Student: An isoleucine on one of the target's helices has four binder side chains gathered around it. What are these proteins?

Tutor: The target is UPF0178 protein SY26_10020 from Rhodobacterales, possibly one domain of it: MTTLFIDADACPVKAEAERVAVRMGVPMVLVCNGGLRMPTHPLVRLQIVSAGPDEADKWIADSCGPGDVVVTGDLPLADRCIKAGAAVLTHAGEVLDVRNIGPRLATRDLMADIRAADPFHKGGGAGFGKADRARFLQSLDRLLTAARRAG

Student: And I have the starting minibinder, 67 residues long: PSLSPEEARELLDLMKKAFGEDVLEDLDEALEKKGASDVKEALKIVAKEKGNMEGYEQIIKKLEELQ

Tutor: That isoleucine is Ile114. Residues numbered above 90 are the target's, and all mutations are the binder's. Every structure and outcome here is computed, with no experiment to confirm it. Each trial modifies the running best and is compared with it.

Student: First come leucine 24 to glycine, leucine 31 to tyrosine and lysine 33 to tyrosine. Leu24 touches Ile114 and Arg115, Leu31 touches Thr107, and Lys33 pairs with Asp132.

Tutor: Predicted binding is greatly reduced. No reliable pose emerges, perhaps because a hydrophobic side chain and a salt bridge vanish together.

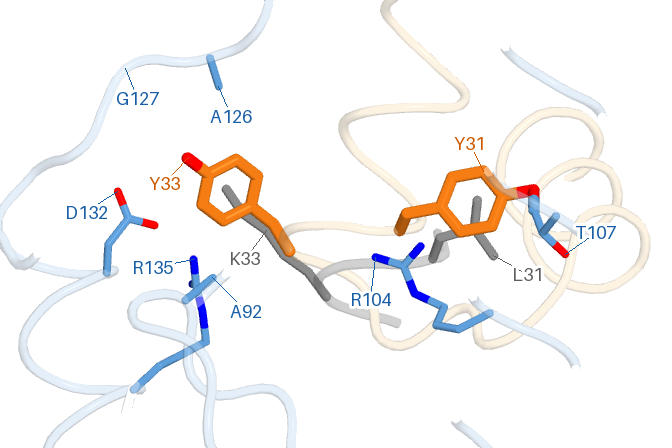
Lysine 33 to tyrosine and leucine 31 to tyrosine near Thr107 and Asp132, with old side chains gray, new ones orange and target residues blue. Here and below, any dashes link polar atoms that lie close in one sampled model; the text counts only contacts that most of the models share.

Student: What about leucine 12 to lysine, leucine 31 to phenylalanine and lysine 33 to serine? Leu12 lies against Ile114, Ala117 and Asp118.

Tutor: Predicted affinity decreases. The pose is again uncertain, though lysine's charge probably suits Ile114 poorly.

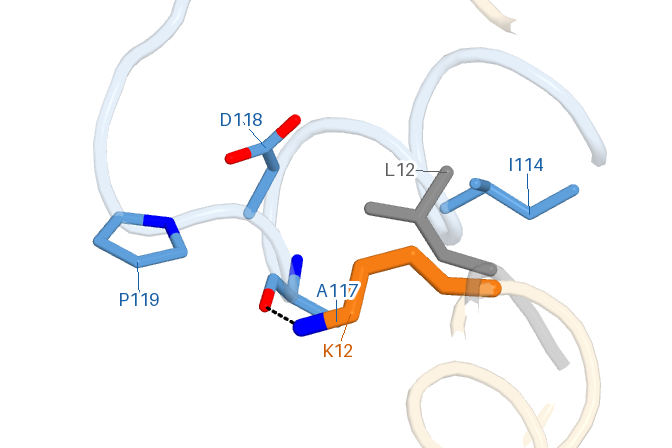
Leucine 12 to lysine near Ile114, Ala117 and Asp118.

Student: Arginine 9 to tyrosine and serine 37 to alanine? Arg9 hydrogen-bonds to Ala117's backbone, while Ser37 grazes Pro103, Arg104 and Thr107.

Tutor: Predicted binding is essentially unchanged. Both replacements only brush the target, so that hydrogen bond seems dispensable.

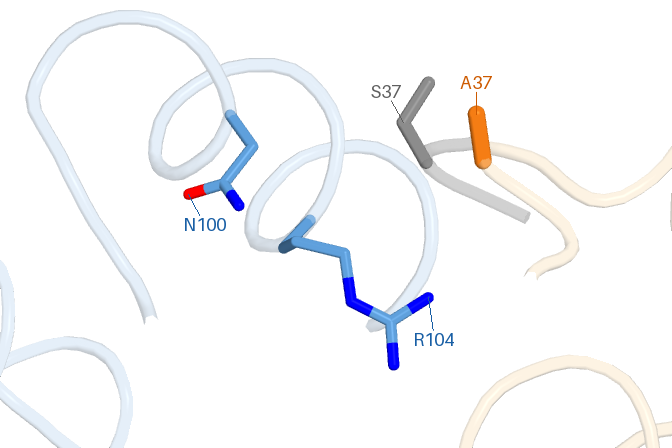
Serine 37 to alanine near Asn100 and Arg104.

Student: Leucine 3 to asparagine, with serine 37 to phenylalanine? Leu3 rests on Leu110 and Asp113.

Tutor: This is predicted to diminish binding. Phe37 reaches Asn100 and Pro103, but polar Asn3 keeps only a backbone hydrogen bond to Asp113, and Leu12 leaves Ala117. The lost packing may outweigh the gain.

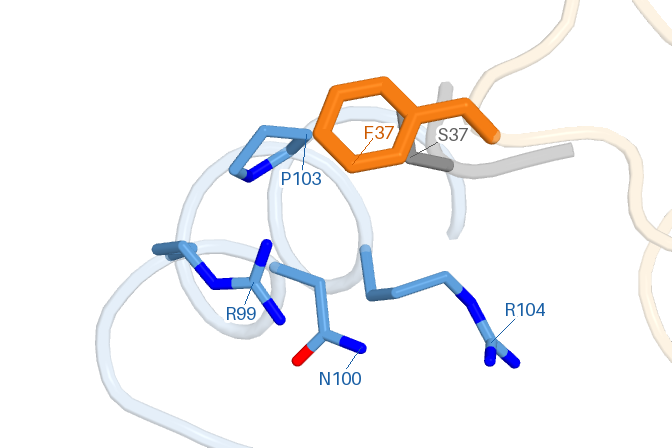
Serine 37 to phenylalanine near Asn100 and Pro103.

Student: Leucine 11 to alanine, leucine 27 to glutamine and glutamate 32 to lysine? They contact Ile114, Met111 and Arg135, respectively.

Tutor: Predicted affinity decreases sharply. Without a trustworthy pose, the cause is unclear.

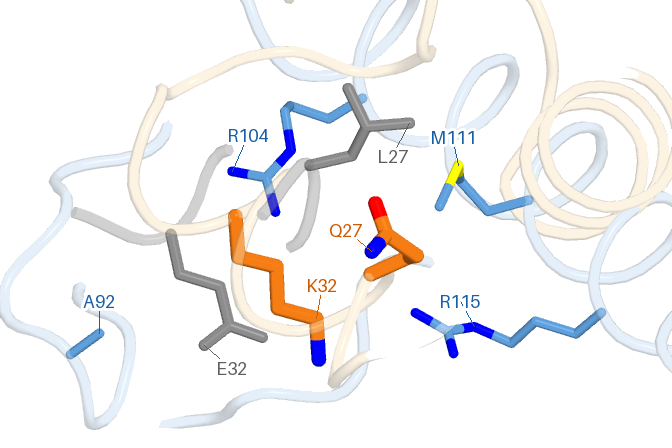
Leucine 27 to glutamine and glutamate 32 to lysine, overlaid on the earlier pose near Met111 and Arg104.

Student: Aspartate 28 to tryptophan and lysine 33 to asparagine? These form salt bridges with Arg115 and Asp132.

Tutor: Predicted binding is reduced. Trp28 finds Met111, which apparently cannot make up for losing both bridges.

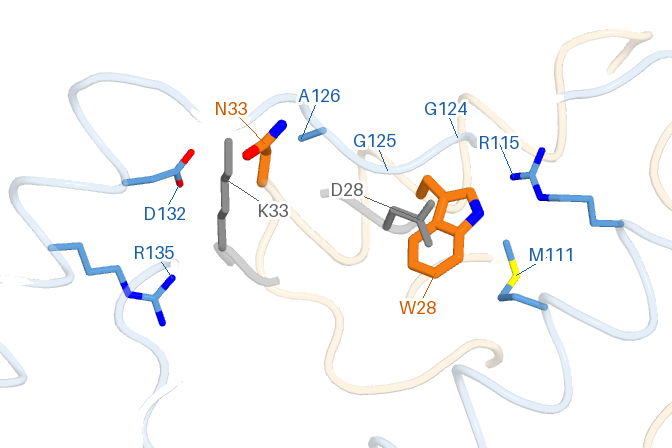
Aspartate 28 to tryptophan and lysine 33 to asparagine near Met111, Arg115 and Asp132.

Student: Glutamate 25 to aspartate and lysine 33 to arginine? Glu25 has no steady partner, while Lys33 has Asp132.

Tutor: The pair is predicted to boost binding and becomes the running best. Asp25 pairs with Arg115 and hydrogen-bonds to His121 and Gly124's backbone. Arg33 keeps the bridge and also packs against Asp132. Both retain their charge, so better geometry is the likely reason.

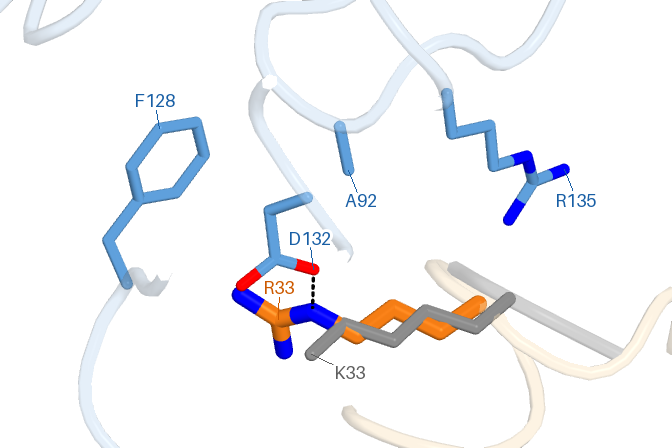
Lysine 33 to arginine near Asp132 and Arg135.

Student: Serine 2 to tyrosine, leucine 27 to glutamine and glutamate 29 to valine? Leu27 meets Met111, while Ser2 skims Asp113 and Glu29 skims Ala126.

Tutor: Predicted affinity holds about level. Tyr2 covers Ala106, Asp109 and Leu110, and Gln27 still meets Met111. Glu21 nears the like-charged Asp118, however, so gains and losses may cancel.

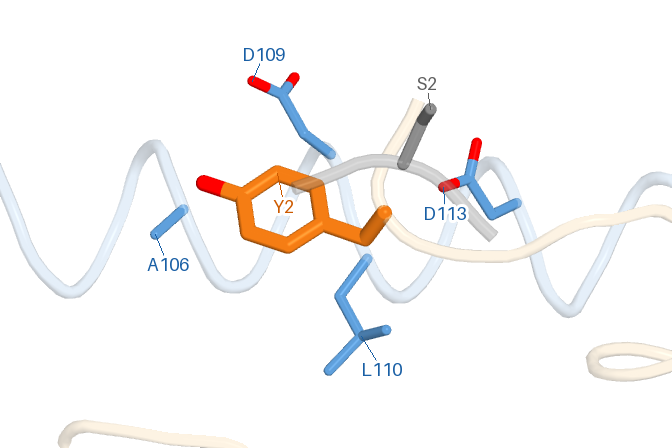
Serine 2 to tyrosine near Ala106, Asp109 and Leu110.

Student: Leucine 11 to serine, methionine 15 to phenylalanine and aspartate 38 to threonine? The first two touch Ile114, and Asp38 grazes Pro103 and Thr107.

Tutor: Predicted affinity increases, so all three carry forward. Ser11 leaves the interface, Phe15 and Leu3 lie against Ile114, and Leu31 and Ser37 engage Arg104. The ring may cover Ile114 better, though its effect is not isolated.

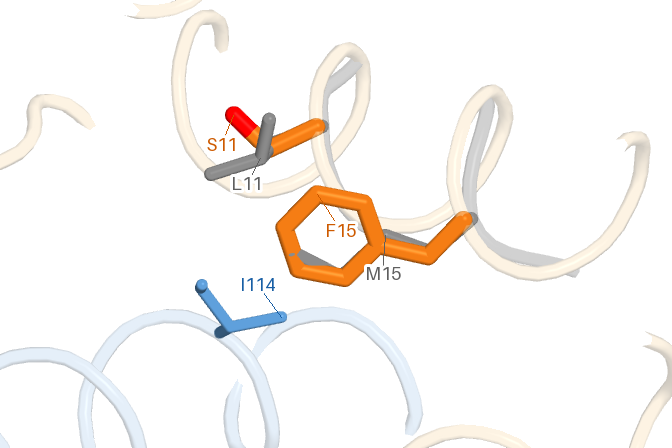
Methionine 15 to phenylalanine and leucine 11 to serine near Ile114.

Student: Arginine 9 to glutamate, aspartate 25 to threonine and serine 37 to arginine? Their current partners include Ala117, Arg115 and Arg104, respectively.

Tutor: Predicted binding is much reduced. Thr25 loses the salt bridge, and Leu24 slips off Ile114. Arg37 reaches Asn100, but its charge may be unwelcome near Arg104.

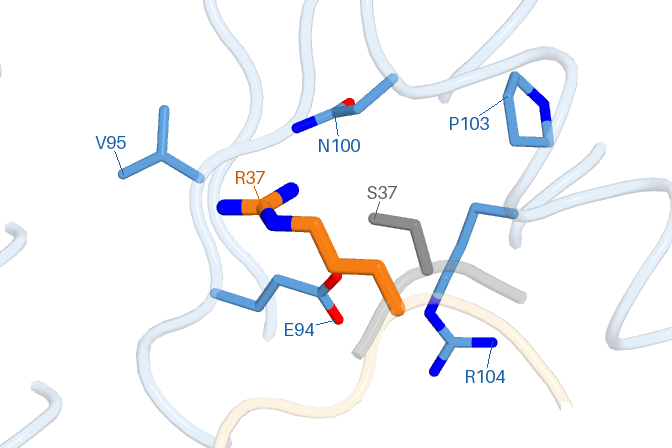
Serine 37 to arginine near Asn100 and Arg104.

Student: Alanine 8 to leucine, arginine 9 to tyrosine and serine 37 to phenylalanine? Ala8 only brushes Asp113, Ile114 and Ala117.

Tutor: Together they are predicted to diminish binding. Leu8 settles against Asp113 and Ile114, and Phe37 adds Asn100, but Leu3 loses its hold. Bulk at position 8 may displace it.

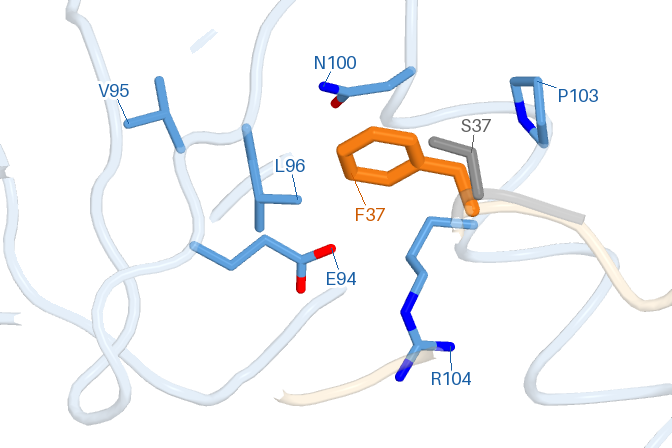
Serine 37 to phenylalanine near Asn100 and Arg104.

Student: Alanine 8 to phenylalanine, with leucine 12 to isoleucine, both beside Ile114?

Tutor: Predicted affinity decreases steeply. Phe8 reaches Met111 and Ile114, Ile12 hardly touches the target, and Leu3 detaches again, which also suggests crowding.

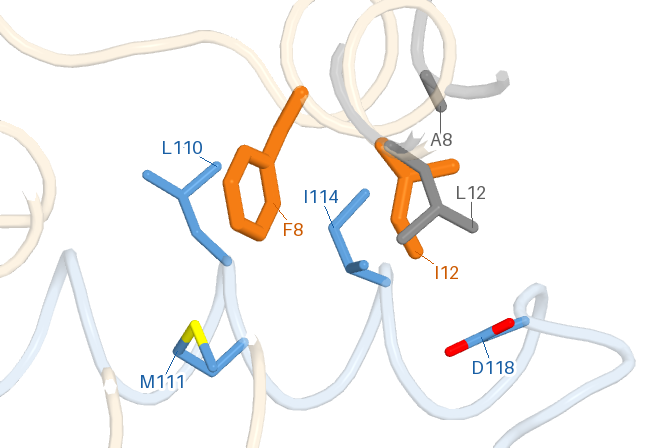
Alanine 8 to phenylalanine and leucine 12 to isoleucine near Met111 and Ile114, with the old binder overlaid on the new pose.

Student: Phenylalanine 15 to aspartate and glutamate 29 to alanine? Phe15 covers Ile114, and Glu29 skims Ala126.

Tutor: Predicted binding is severely reduced. No dependable pose remains, plausibly because burying a charge against Ile114 is costly.

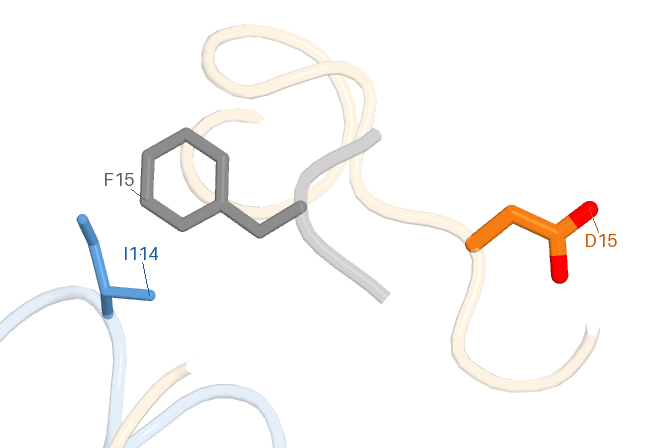
Phenylalanine 15 to aspartate, overlaid on the earlier pose near Ile114.

Student: Serine 2 to phenylalanine, leucine 24 to tryptophan and aspartate 25 to threonine? Ser2 hydrogen-bonds to Asp113, Leu24 spans Met111, Ile114 and Arg115, and Asp25 pairs with Arg115.

Tutor: Predicted binding is about the same. Phe2 meets Asp109 and Leu110, while Trp24 adds His121 and a hydrogen bond to Asp118. These may offset the salt bridge that Thr25 cannot make.

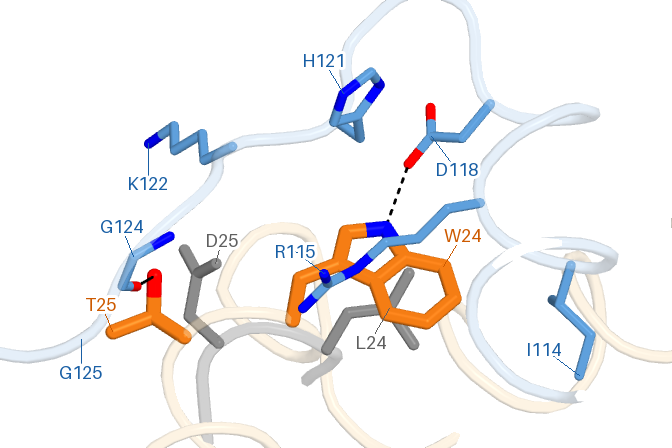
Leucine 24 to tryptophan and aspartate 25 to threonine near Arg115, Asp118 and His121.

Student: Aspartate 28 to lysine, arginine 33 to lysine and threonine 38 to asparagine? The first two pair with Arg115 and Asp132, and Thr38 grazes Pro103 and Thr107.

Tutor: These are predicted to diminish binding greatly. The pose is unreliable, but Lys28 would probably repel Arg115.

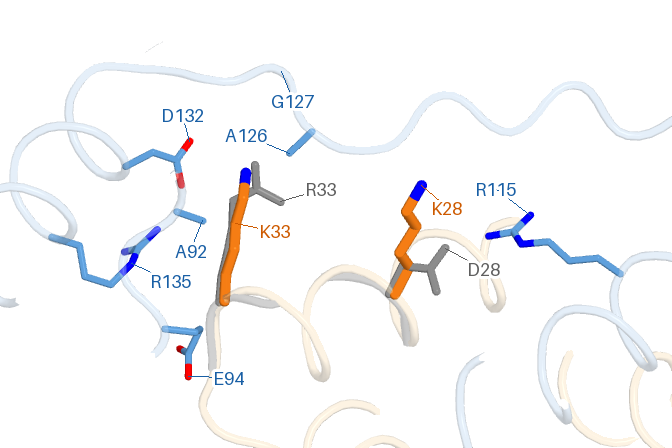
Arginine 33 to lysine and aspartate 28 to lysine, overlaid on the earlier pose near Arg115 and Asp132.

Student: Leucine 12 to phenylalanine and aspartate 25 to alanine, at the Ile114 and Arg115 contacts?

Tutor: Predicted affinity decreases. Phe12 keeps Ile114 and Asp118 but misses Ala117. Ala25 cannot pair with Arg115, and Lys16 parts from Asp118, so lost salt bridges probably contribute.

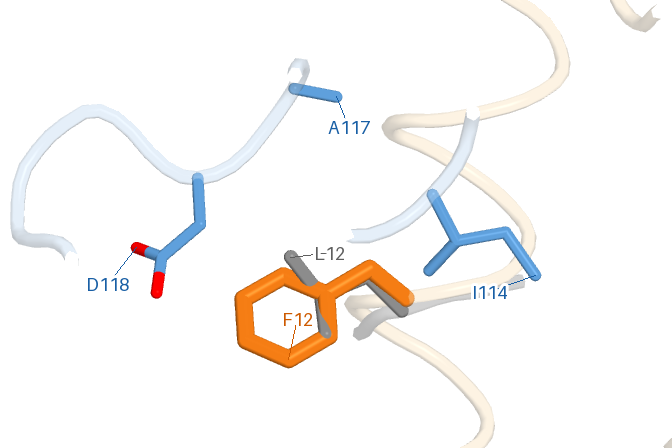
Leucine 12 to phenylalanine near Ile114, Ala117 and Asp118.

Student: Glutamate 21 to serine and serine 37 to glutamine? Glu21 brushes His121, and Ser37 contacts Arg104 and Thr107.

Tutor: Predicted binding is reduced. Gln37 keeps both partners, Ser21 has none, and Arg33 stops packing against Arg135. Such small shifts do not clearly explain the result.

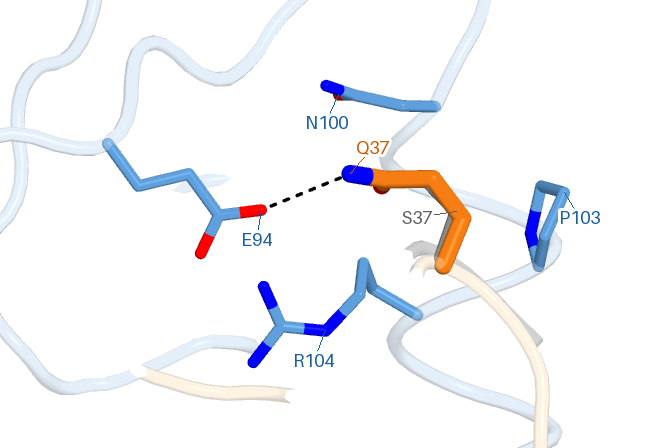
Serine 37 to glutamine near Pro103 and Arg104.

Student: Serine 2 to histidine and leucine 3 to phenylalanine? Both hydrogen-bond to Asp113, and Leu3 also touches Leu110 and Ile114.

Tutor: Predicted binding is improved, giving a new running best. The hydrogen bonds persist, His2 packs against Asp109 and Asp113, Phe3 keeps Leu110 and Ile114, and Pro1 gains Ala106. The binder's tip likely covers this helix more fully.

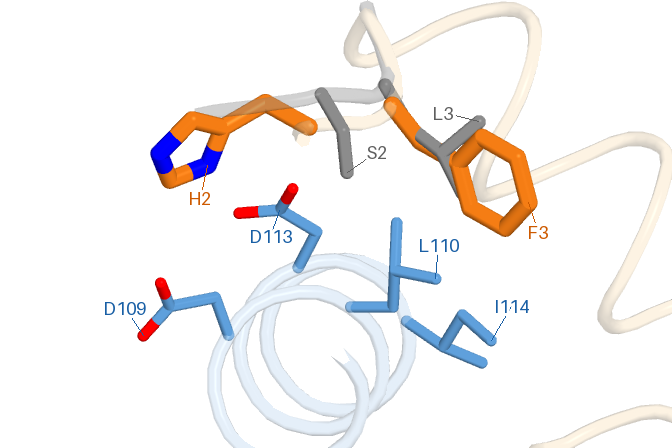
Leucine 3 to phenylalanine and serine 2 to histidine near Asp109, Leu110, Asp113 and Ile114.

Student: Phenylalanine 3 to leucine and arginine 33 to lysine? Phe3 sits on Leu110 and Ile114, and Arg33 on Asp132.

Tutor: Predicted affinity decreases. Leu3 keeps its partners, but Pro1 loses Ala106 and His2 loses Asp109. Lys33 retains the bridge without packing against Asp132. Either mutation could be responsible.

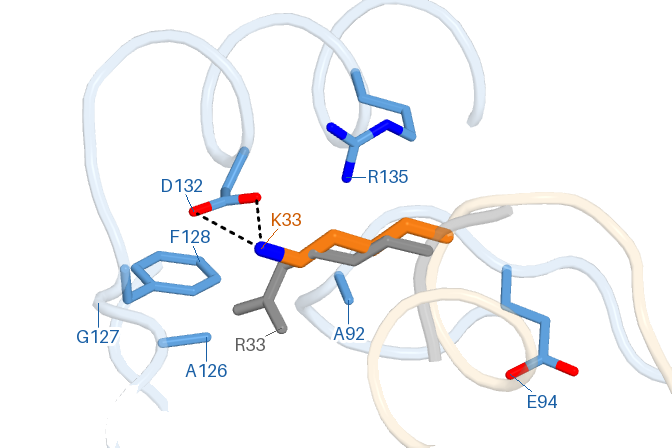
Arginine 33 to lysine near Asp132 and Arg135.

Student: Which design is best overall?

Tutor: The one carrying His2, Phe3, Ser11, Phe15, Asp25, Arg33 and Thr38. Its predicted binding is greatly improved over the start, with a confidently modelled interface: PHFSPEEARESLDLFKKAFGEDVLDDLDEALERKGASTVKEALKIVAKEKGNMEGYEQIIKKLEELQ

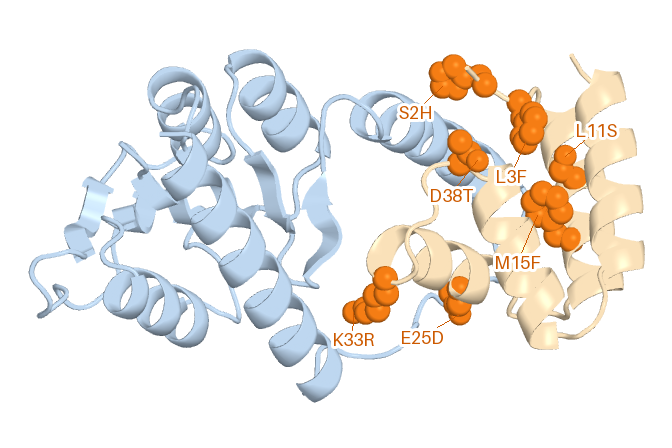
The final complex, with the target pale blue, the binder pale orange and side chains that differ from the start as orange spheres.

Student: So what does this target want?

Tutor: The predictions favor hydrophobic cover for Ile114 from Phe3, Leu12, Phe15 and Leu24, with Phe3 and Val39 on Leu110, Leu27 on Met111 and Leu31 on Thr107. Around that core they favor complementary charges, with Asp25 and Asp28 facing Arg115, Lys16 facing Asp118 and Arg33 facing Asp132, plus His2 hydrogen-bonding to Asp113.

Because mutations come in groups, individual preferences are inferences. The predictions argue against charge at 12 or 15, bulk at 8 or 37, and giving up salt bridges without compensation. A new contact seems to help only when the existing core stays seated.